# Editing a nanobody against a Veillonellaceae S4 domain protein

An arginine projects from a strand of the target, an S4 domain protein from Veillonellaceae, and meets both a leucine and a glutamate of the starting nanobody.

Target sequence: MYIIQITGEYIQLDQLLKKEGLIQTGGETAIFLSEHKVSLNGIKVFEKRKKIRSGDALTIDETVYRIVGVNE

Starting nanobody (VHH): EVQLVESGGGLVQPGRSLTLSCAASGFTVSTYLMGWYRQAPGKQRELVAAIEGGSTRYIDSVRGRFTISRDNAKNSIYLQMNSLRPEDTALYYCARIGGPIGTGSGTTYWGQGTQVTVSS

Backbone model:
């Protein structure tokens, strides 16, 4: 199980990818989405600013990440 | 009604062990991502350990010392804390994170917390 902790109500996909070191700048997100299979809760993601919230399952290729908030 | 009731906290000396328990009602623990969080004074609440299905995850500072487990018959989760250190001092919360397994985000439910104090 892989977990990504977030501190706000949500994180945008481009910010999450940057935070986790999968891209270096937000501008790389479109290329990342063209090169990788990205889905959120089983639904393919096309939006680079897609909001991701606590409890979500983000799949990148074959790896599942569970998104966990640290506050109420 | 969803309820989470933590117990088992206390004051212990460094190097000792505690077992935290979380009794859940209003839902089945095995169908959710469950976790233990802790909040030290002046700090942000942080995830300590999580369990979903047969998978577990720990933050680096507790790996090898803490073990999360689930008892489906008692609808409970546990946190076995070994080799306790002063920096483990915190209010520990049981949480049900998001919606049912496979459905994604949802409301996170918290217990009231149980205090763990590690002091010489």
């Amino acid at each position: 199980m892989y977990i990504i902790q977030i501190t706000g109500e949500y994180i945008q996909l481009d910010q999450l990818l940057k935070k986790e070191g999968l891209i270096q700048t937000g501008g790389e997100t479109a290329i990342f989405l063209s090169e990788h299979k990205v889905s959120l809760n089983g639904i393919k993601v096309f939006e680079k600013r897609k909001k991701i919230r606590s409890g979500d399952a983000l799949t990148i290729d074959e790896t599942v990440y569970r998104i966990v908030g640290v506050n109420e | 009604e969803v309820q989470l009731v933590e117990s088992g906290g206390g004051l212990v000396q460094p190097g000792r062990s505690l077992t935290l328990s979380c009794a859940a009602s209003g839902f089945t623990v095995s169908t959710y991502l469950m976790g233990w969080y802790r909040q030290a004074p002046g700090k942000q609440r942080e995830l300590v350990a999580a369990i979903e299905g047969g998978s577990t995850r720990y933050i680096d500072s507790v790996r090898g010392r803490f073990t999360i487990s689930r008892d489906n018959a008692k609808n409970s989760i546990y946190l076995q804390m070994n080799s306790l250190r002063p920096e483990d001092t915190a209010l520990y919360y049981c949480a049900r994170i998001g919606g049912p397994i496979g459905t994604g985000s949802g409301t996170t439910y918290w217990g009231q917390g149980t205090q763990v104090t590690v002091s010489s």

Numbering is sequential along each chain and follows no antibody scheme. All structures, and all verdicts on whether an edit helps, hurts or preserves binding, are computed rather than measured.

The arginine is target R66, and its partners are binder L33 and E52. Elsewhere, CDR2 covers target M1 and I3, CDR3 reaches target D56, and framework residues Y37 and L47 rest on target V68.

## 1. Positions 55 and 105

The binder edits are S to R at position 55 and S to R at position 105. S55, in CDR2, rests against target M1, while S105, in CDR3, hydrogen-bonds to target D56 through its backbone and side chain.

In silico, the design underperforms the start by a wide margin. No reliable pose emerges. Either arginine may be too long for the space a serine occupies.

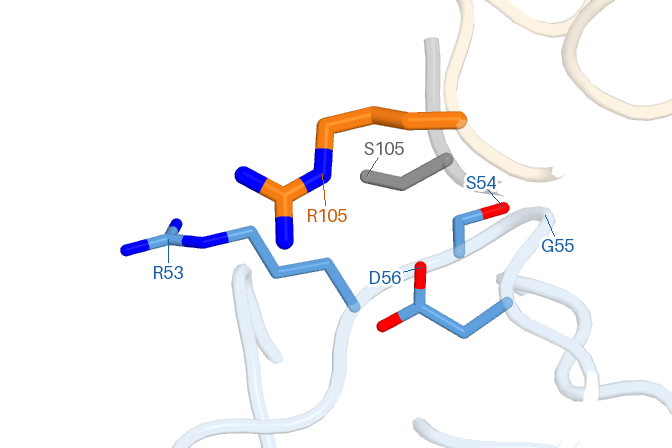
S to R at position 105 beside target R53, S54, G55 and D56, with the old side chain gray, the new one orange and target residues blue. In every panel, a dashed line is a polar contact in that particular model; the description keeps to bonds found in a majority of the models.

## 2. Positions 55 and 103

This design combines S to E at position 55, against target M1, with T to S at position 103, where CDR3 grazes target N41.

It performs on a par with the start, which is retained. Binder E55 adds a hydrogen bond to the M1 backbone, and S103 still skims N41. Binder Y37 gains target V70 while L47 loses target V68, so gains and losses may cancel.

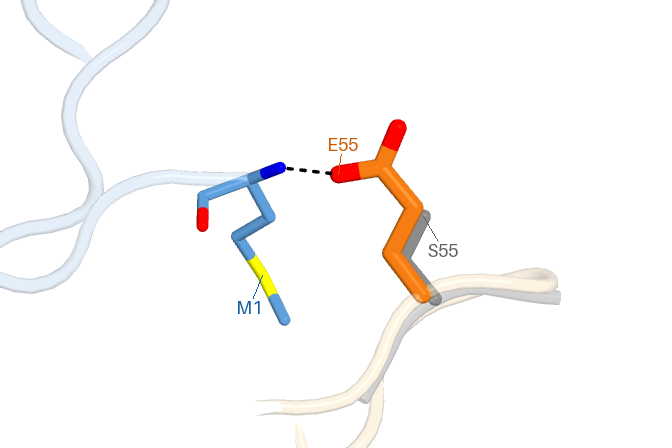
S to E at position 55, with target M1.

## 3. Positions 103 and 105

CDR3 receives T to N at position 103, at the edge of target N41, and S to D at position 105, the hydrogen-bond partner of target D56.

The outcome is essentially unchanged, and neither edit is kept. The D56 bonds vanish, N103 has no lasting contact, and D105 only brushes target R53. New packing of binder Y37 on target V70 and I101 on target R66 may compensate.

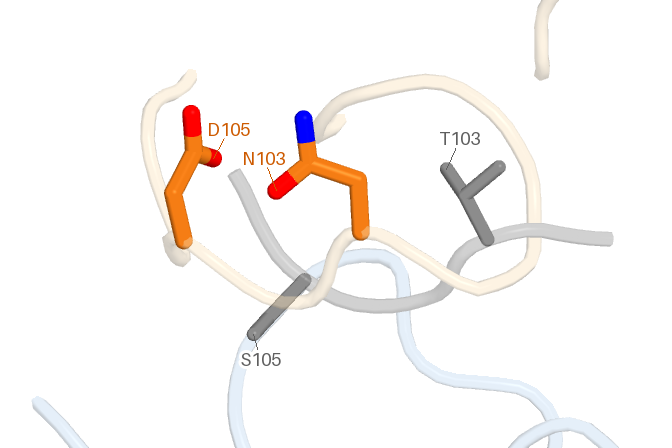
T to N at position 103 and S to D at position 105, with the old binder laid onto the new pose and no target residue near enough to draw.

## 4. Positions 33 and 59

The edits are L to I at position 33, where CDR1 lies against target R66, and I to L at position 59, where CDR2 lightly meets target Q5.

The pair greatly underperforms the start and yields no dependable complex. Both edits only move a side-chain branch, which suggests that shape matters at one or both sites.

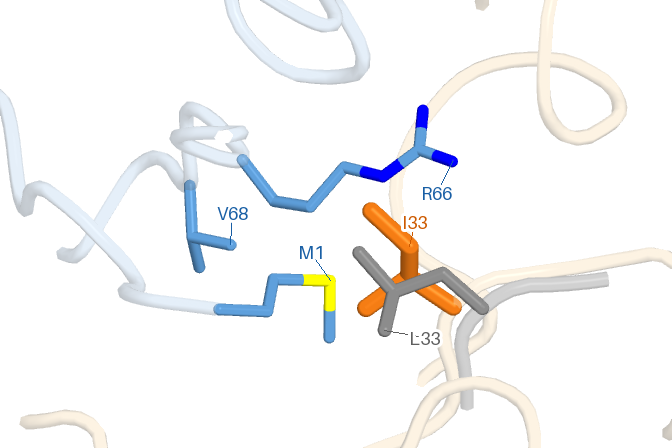
L to I at position 33, with target M1, R66 and V68.

## 5. Position 33

A single edit, L to W at position 33, replaces the leucine lying against target R66.

This design falls far below the start, with no convincing pose. The large indole probably cannot fit the leucine's space.

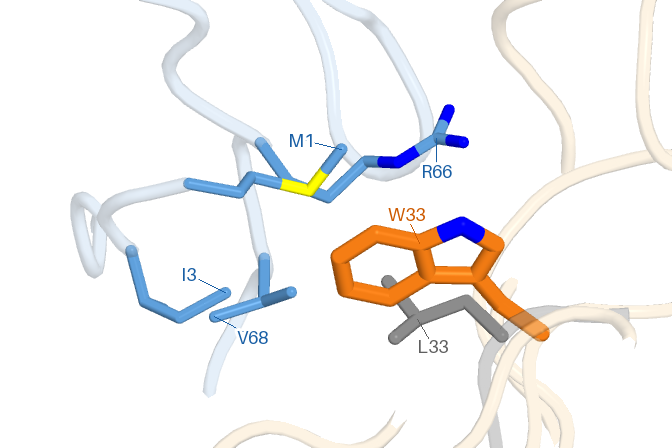
L to W at position 33, with target M1, I3, R66 and V68.

## 6. Position 52

The edit is E to W at position 52. This CDR2 glutamate leans on target R66 and forms a salt bridge with it.

Tryptophan underperforms glutamate, and the binder's placement becomes uncertain. An aromatic ring can stack on arginine, but here that apparently cannot replace the charge pair.

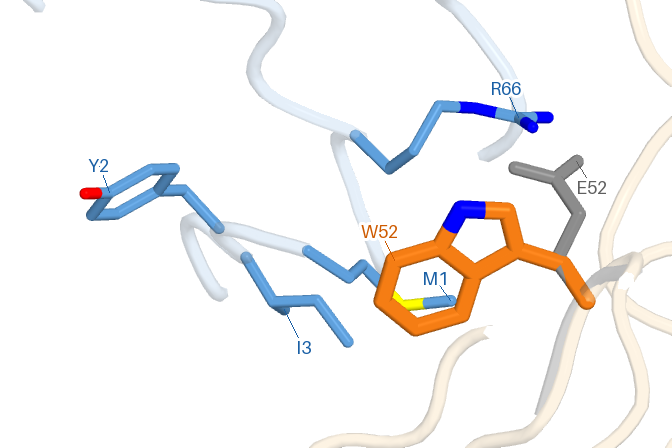
E to W at position 52, laid onto the earlier pose, with target M1, Y2, I3 and R66.

## 7. Position 52

With E to K at position 52, an amine replaces the carboxylate paired with target R66.

The design underperforms the start heavily and has no trustworthy pose. Lysine likely both forfeits the salt bridge and repels the arginine.

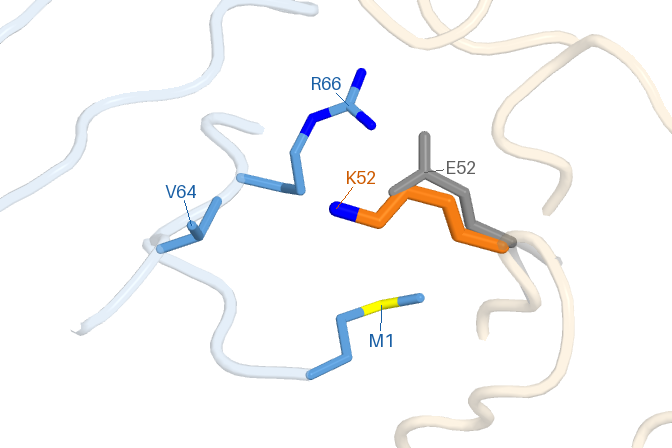
E to K at position 52, laid onto the earlier pose, with target M1, V64 and R66.

## 8. Position 104

Next is G to S at position 104, where CDR3 skims target N41, G55 and D56.

Serine underperforms the starting glycine, and no pose is secure enough to interpret. The loop may need glycine's small size or backbone freedom.

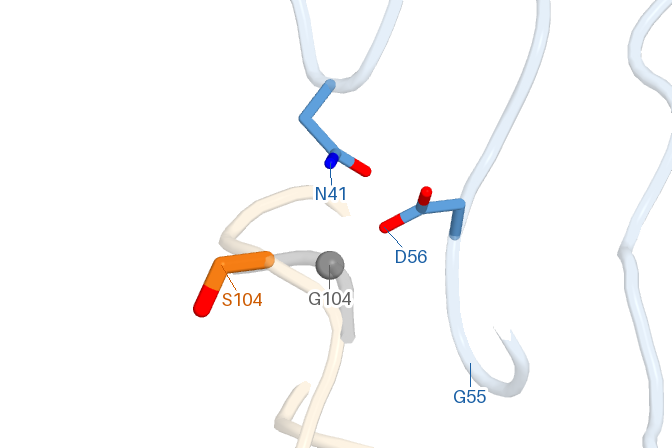
G to S at position 104, with target N41, G55 and D56.

## 9. Position 57

The edit R to H at position 57 changes a CDR2 residue that sits against target I3.

It outperforms the start in silico and gives the best design so far. Histidine keeps the I3 contact, so contacts alone do not explain the gain. A shorter, mostly neutral side chain may suit this hydrophobic spot better.

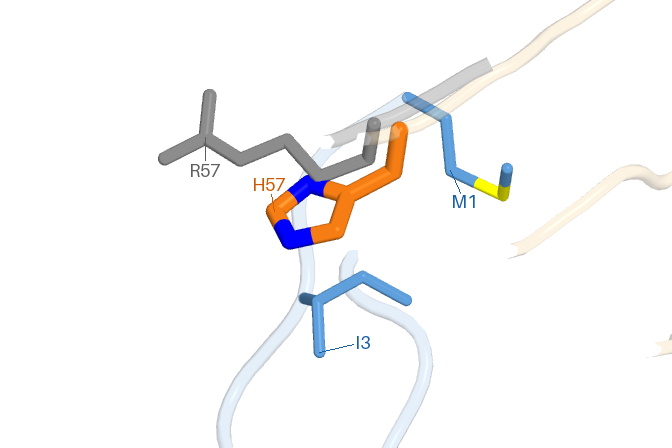
R to H at position 57, with target M1 and I3.

## 10. Positions 33 and 50

With H57 carried forward, the edits are L to V at position 33 and A to M at position 50. Binder L33 now contacts target M1 and R66, while A50, in CDR2, just reaches M1.

The combination underperforms the best design so far. Binder M50 settles against target I3 and R66, but V33 scarcely reaches R66 and Y37 loses target V68. The methionine's packing apparently does not repay those losses.

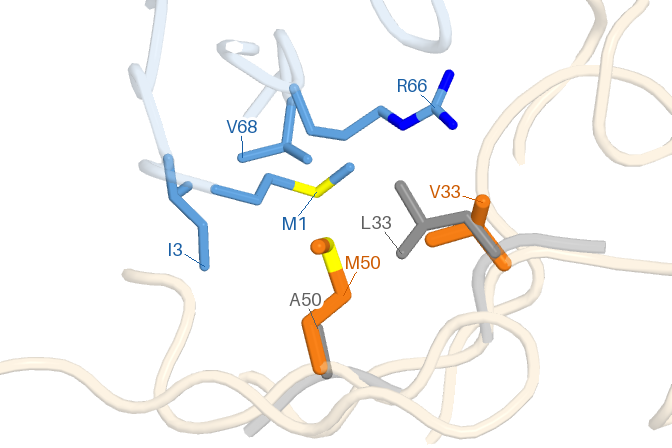
L to V at position 33 and A to M at position 50, with target M1, I3, R66 and V68.

## 11. Positions 33 and 56

This design pairs L to E at position 33, against target M1 and R66, with T to I at position 56, where CDR2 grazes M1.

It trails the best design so far by a large margin, without a credible pose. Although glutamate could attract R66, burying it beside binder E52 may be costly. The isoleucine's share is unknown.

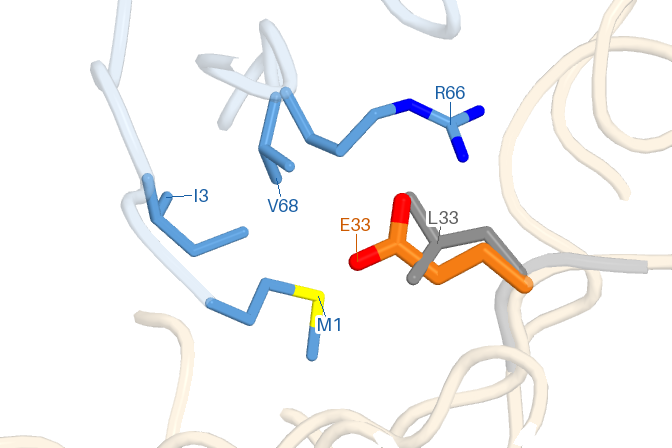
L to E at position 33, laid onto the earlier pose, with target M1, I3, R66 and V68.

## 12. Positions 103 and 106

CDR3 takes T to S at position 103 and G to N at position 106. The old residues make only glancing contact, with target N41 and S54 respectively.

The design strongly outperforms the best design so far, and both edits are carried forward. Binder N106 lies against target R53 and hydrogen-bonds to target D56 and the S54 backbone. Binder S105 gives up its D56 bonds, but the G99 backbone now bonds to target R66, and I101 meets target A57 and R66.

Asparagine's amide, both donor and acceptor, plausibly reseats the loop on this polar patch. Binder S103 has no steady contact and was part of the neutral design 2, though N106 is never tested alone.

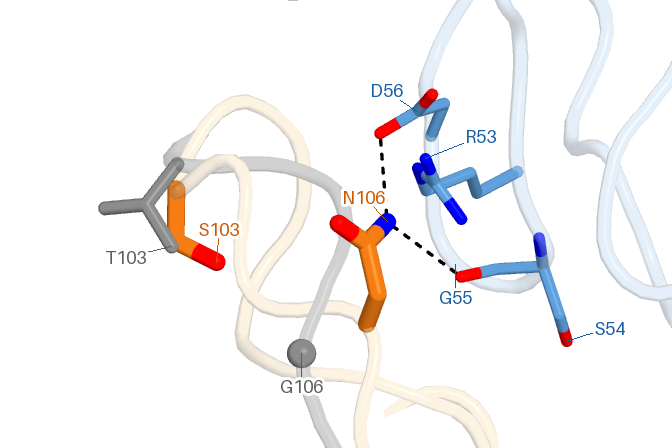
T to S at position 103 and G to N at position 106, with target R53, S54, G55 and D56.

## 13. Position 33

The edit is L to F at position 33, where leucine contacts target M1 and R66.

Phenylalanine underperforms by a wide margin. The ring additionally reaches target I3 and V68, yet binder Y37 loses its hydrogen bond to the target G69 backbone, I97 leaves V68, and I101 trades target A57 for V64. The extra bulk seems to unseat other contacts.

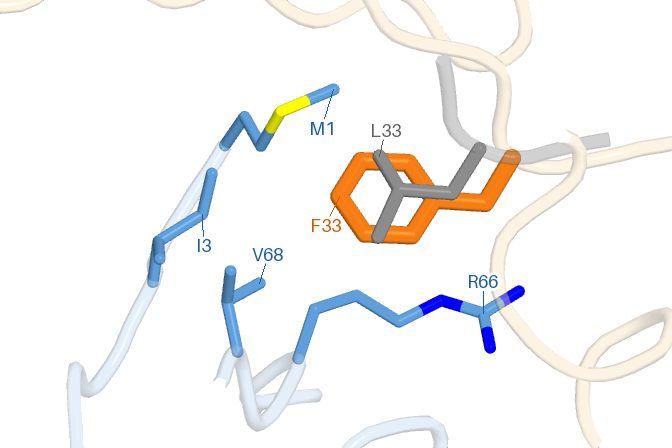
L to F at position 33, with target M1, I3, R66 and V68.

## 14. Positions 33 and 52

Here L to Q at position 33 accompanies E to A at position 52. The leucine touches target M1 and R66, and the glutamate forms the R66 salt bridge.

The result is far poorer than the best design so far, with no well-defined complex. Losing both nonpolar packing and charge pairing at R66 is the likely cause.

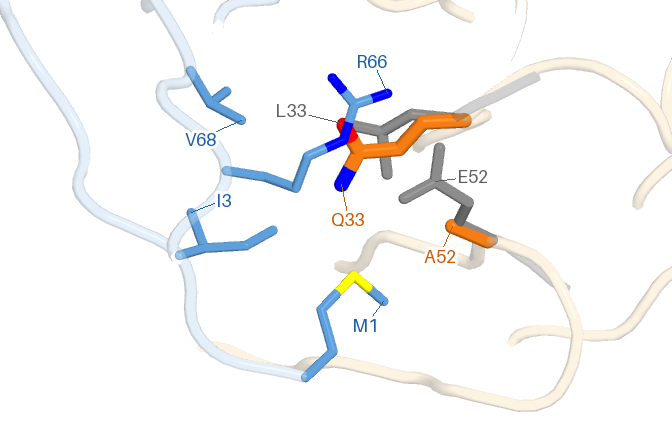
L to Q at position 33 and E to A at position 52, laid onto the earlier pose, with target M1, I3, R66 and V68.

## 15. Positions 33 and 57

The edits are L to F at position 33, against target M1 and R66, and H to A at position 57, against target I3.

Together they greatly underperform the best design so far. The alanine touches target M1 instead of I3, while F33 spreads as in design 13. The same contacts disappear elsewhere, pointing to phenylalanine as the main cause.

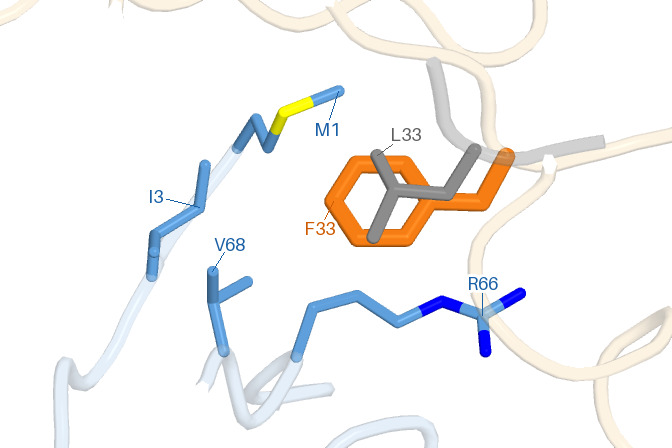
L to F at position 33, with target M1, I3, R66 and V68.

## 16. Positions 56 and 57

CDR2 receives T to W at position 56, which brushes target M1, and H to A at position 57, which rests on target I3.

This design outperforms the best design so far and replaces it. The alanine keeps the I3 contact, which the tryptophan hardly shares. In the framework, R45 and L47 form backbone-to-backbone hydrogen bonds with target E72 and V70 respectively, and Y37 meets E72. Binder Y37 and I97 ease off target V68, and S55 off M1.

The reshaped CDR2 may let the framework settle along the target's tail, but neither edit can be credited alone.

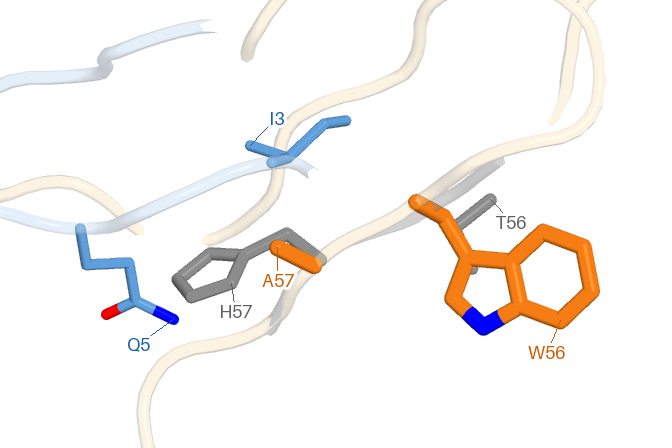
T to W at position 56 and H to A at position 57 near target I3 and Q5, with the old binder laid onto the new pose.

## 17. Positions 31 and 33

CDR1 takes T to D at position 31, which has no steady target contact, and L to F at position 33, which lies against target R66.

The design roughly matches the best design so far and is not kept. Binder D31 stays free, while F33 touches target I3, R66 and V68 with no losses elsewhere. The adjusted interface may have room for the ring, although a contribution from D31 cannot be excluded.

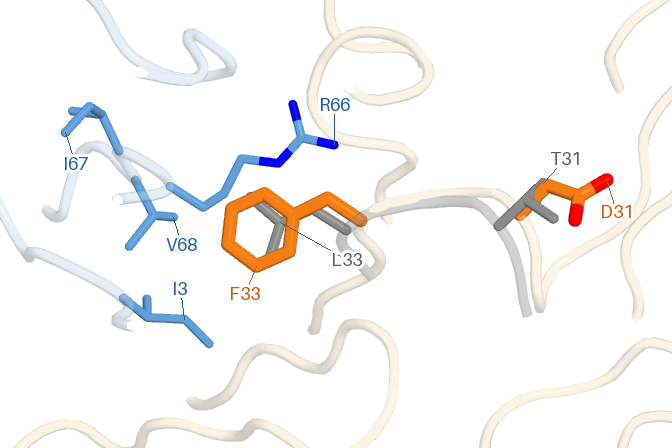
T to D at position 31 and L to F at position 33, with target I3, R66, I67 and V68.

## 18. Position 97

The edit is I to Q at position 97, a CDR3 residue in faint contact with target S54, G55 and V68.

Glutamine underperforms isoleucine, despite a new hydrogen bond to S54. That bond may not repay the cost of taking an amide out of water.

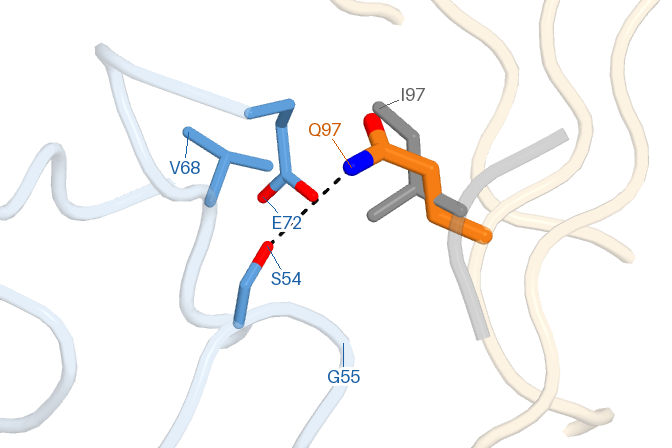
I to Q at position 97, with target S54, G55, V68 and E72.

## 19. Position 108

The edit T to N at position 108 changes a CDR3 residue with no lasting target contact.

Performance stays about level, and the edit is not kept. Binder N108 hydrogen-bonds to target S54 and the backbones of G69 and N71. However, the pose shifts and the framework's backbone bonds to target V70 and E72 disappear, probably offsetting the gain.

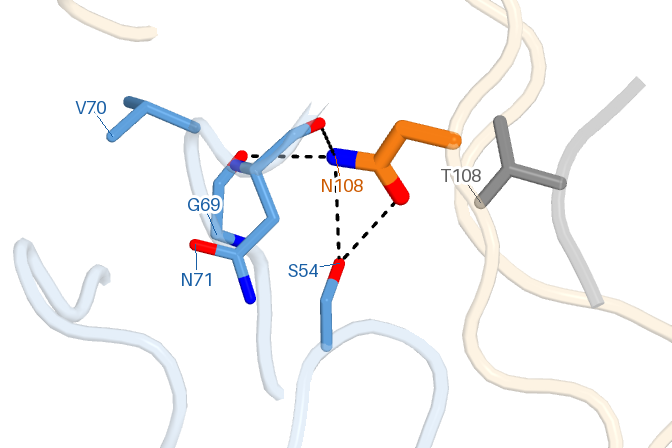
T to N at position 108, with target S54, G69, V70 and N71.

## The resulting design

Design 16 is the overall best, far outperforming the start in silico with a confidently predicted interface. It carries W56, A57, S103 and N106.

Final sequence: EVQLVESGGGLVQPGRSLTLSCAASGFTVSTYLMGWYRQAPGKQRELVAAIEGGSWAYIDSVRGRFTISRDNAKNSIYLQMNSLRPEDTALYYCARIGGPIGSGSNTTYWGQGTQVTVSS

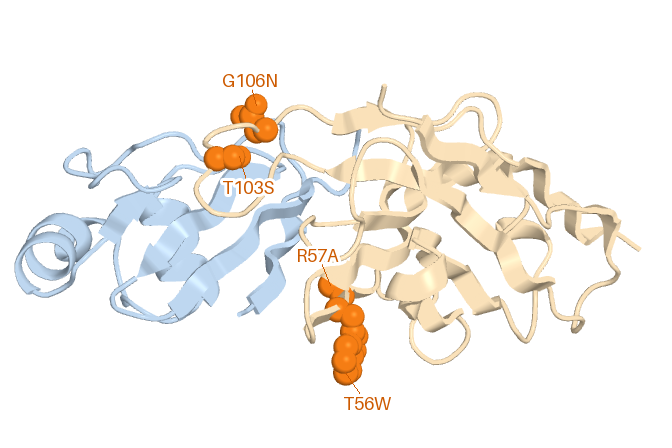
The whole final complex, with the target pale blue, the binder pale orange and side chains that differ from the start as orange spheres.

## What this target wants from a binder

The predictions favor surrounding target R66 with a glutamate at binder position 52, a leucine at 33 and a backbone hydrogen bond from G99. In CDR2 they prefer something smaller than arginine at 57, against target I3, with alanine beside W56 doing best. Framework residues Y37, R45, L47 and W110 hold the target's tail through packing and backbone hydrogen bonds.

In CDR3 they favor nonpolar I97, flexible G104, and N106 together with S103. The asparagine first arrives with hydrogen bonds but rests against target G55 in the final model, so its value may lie in positioning the loop, where I101 meets target A57 and V64.

The predictions argue against replacing binder E52, placing arginines at both 55 and 105, or changing L33, where no design improves and phenylalanine is tolerated in only one setting. Extra contacts alone do not ensure a predicted gain, so each should be weighed against those it displaces.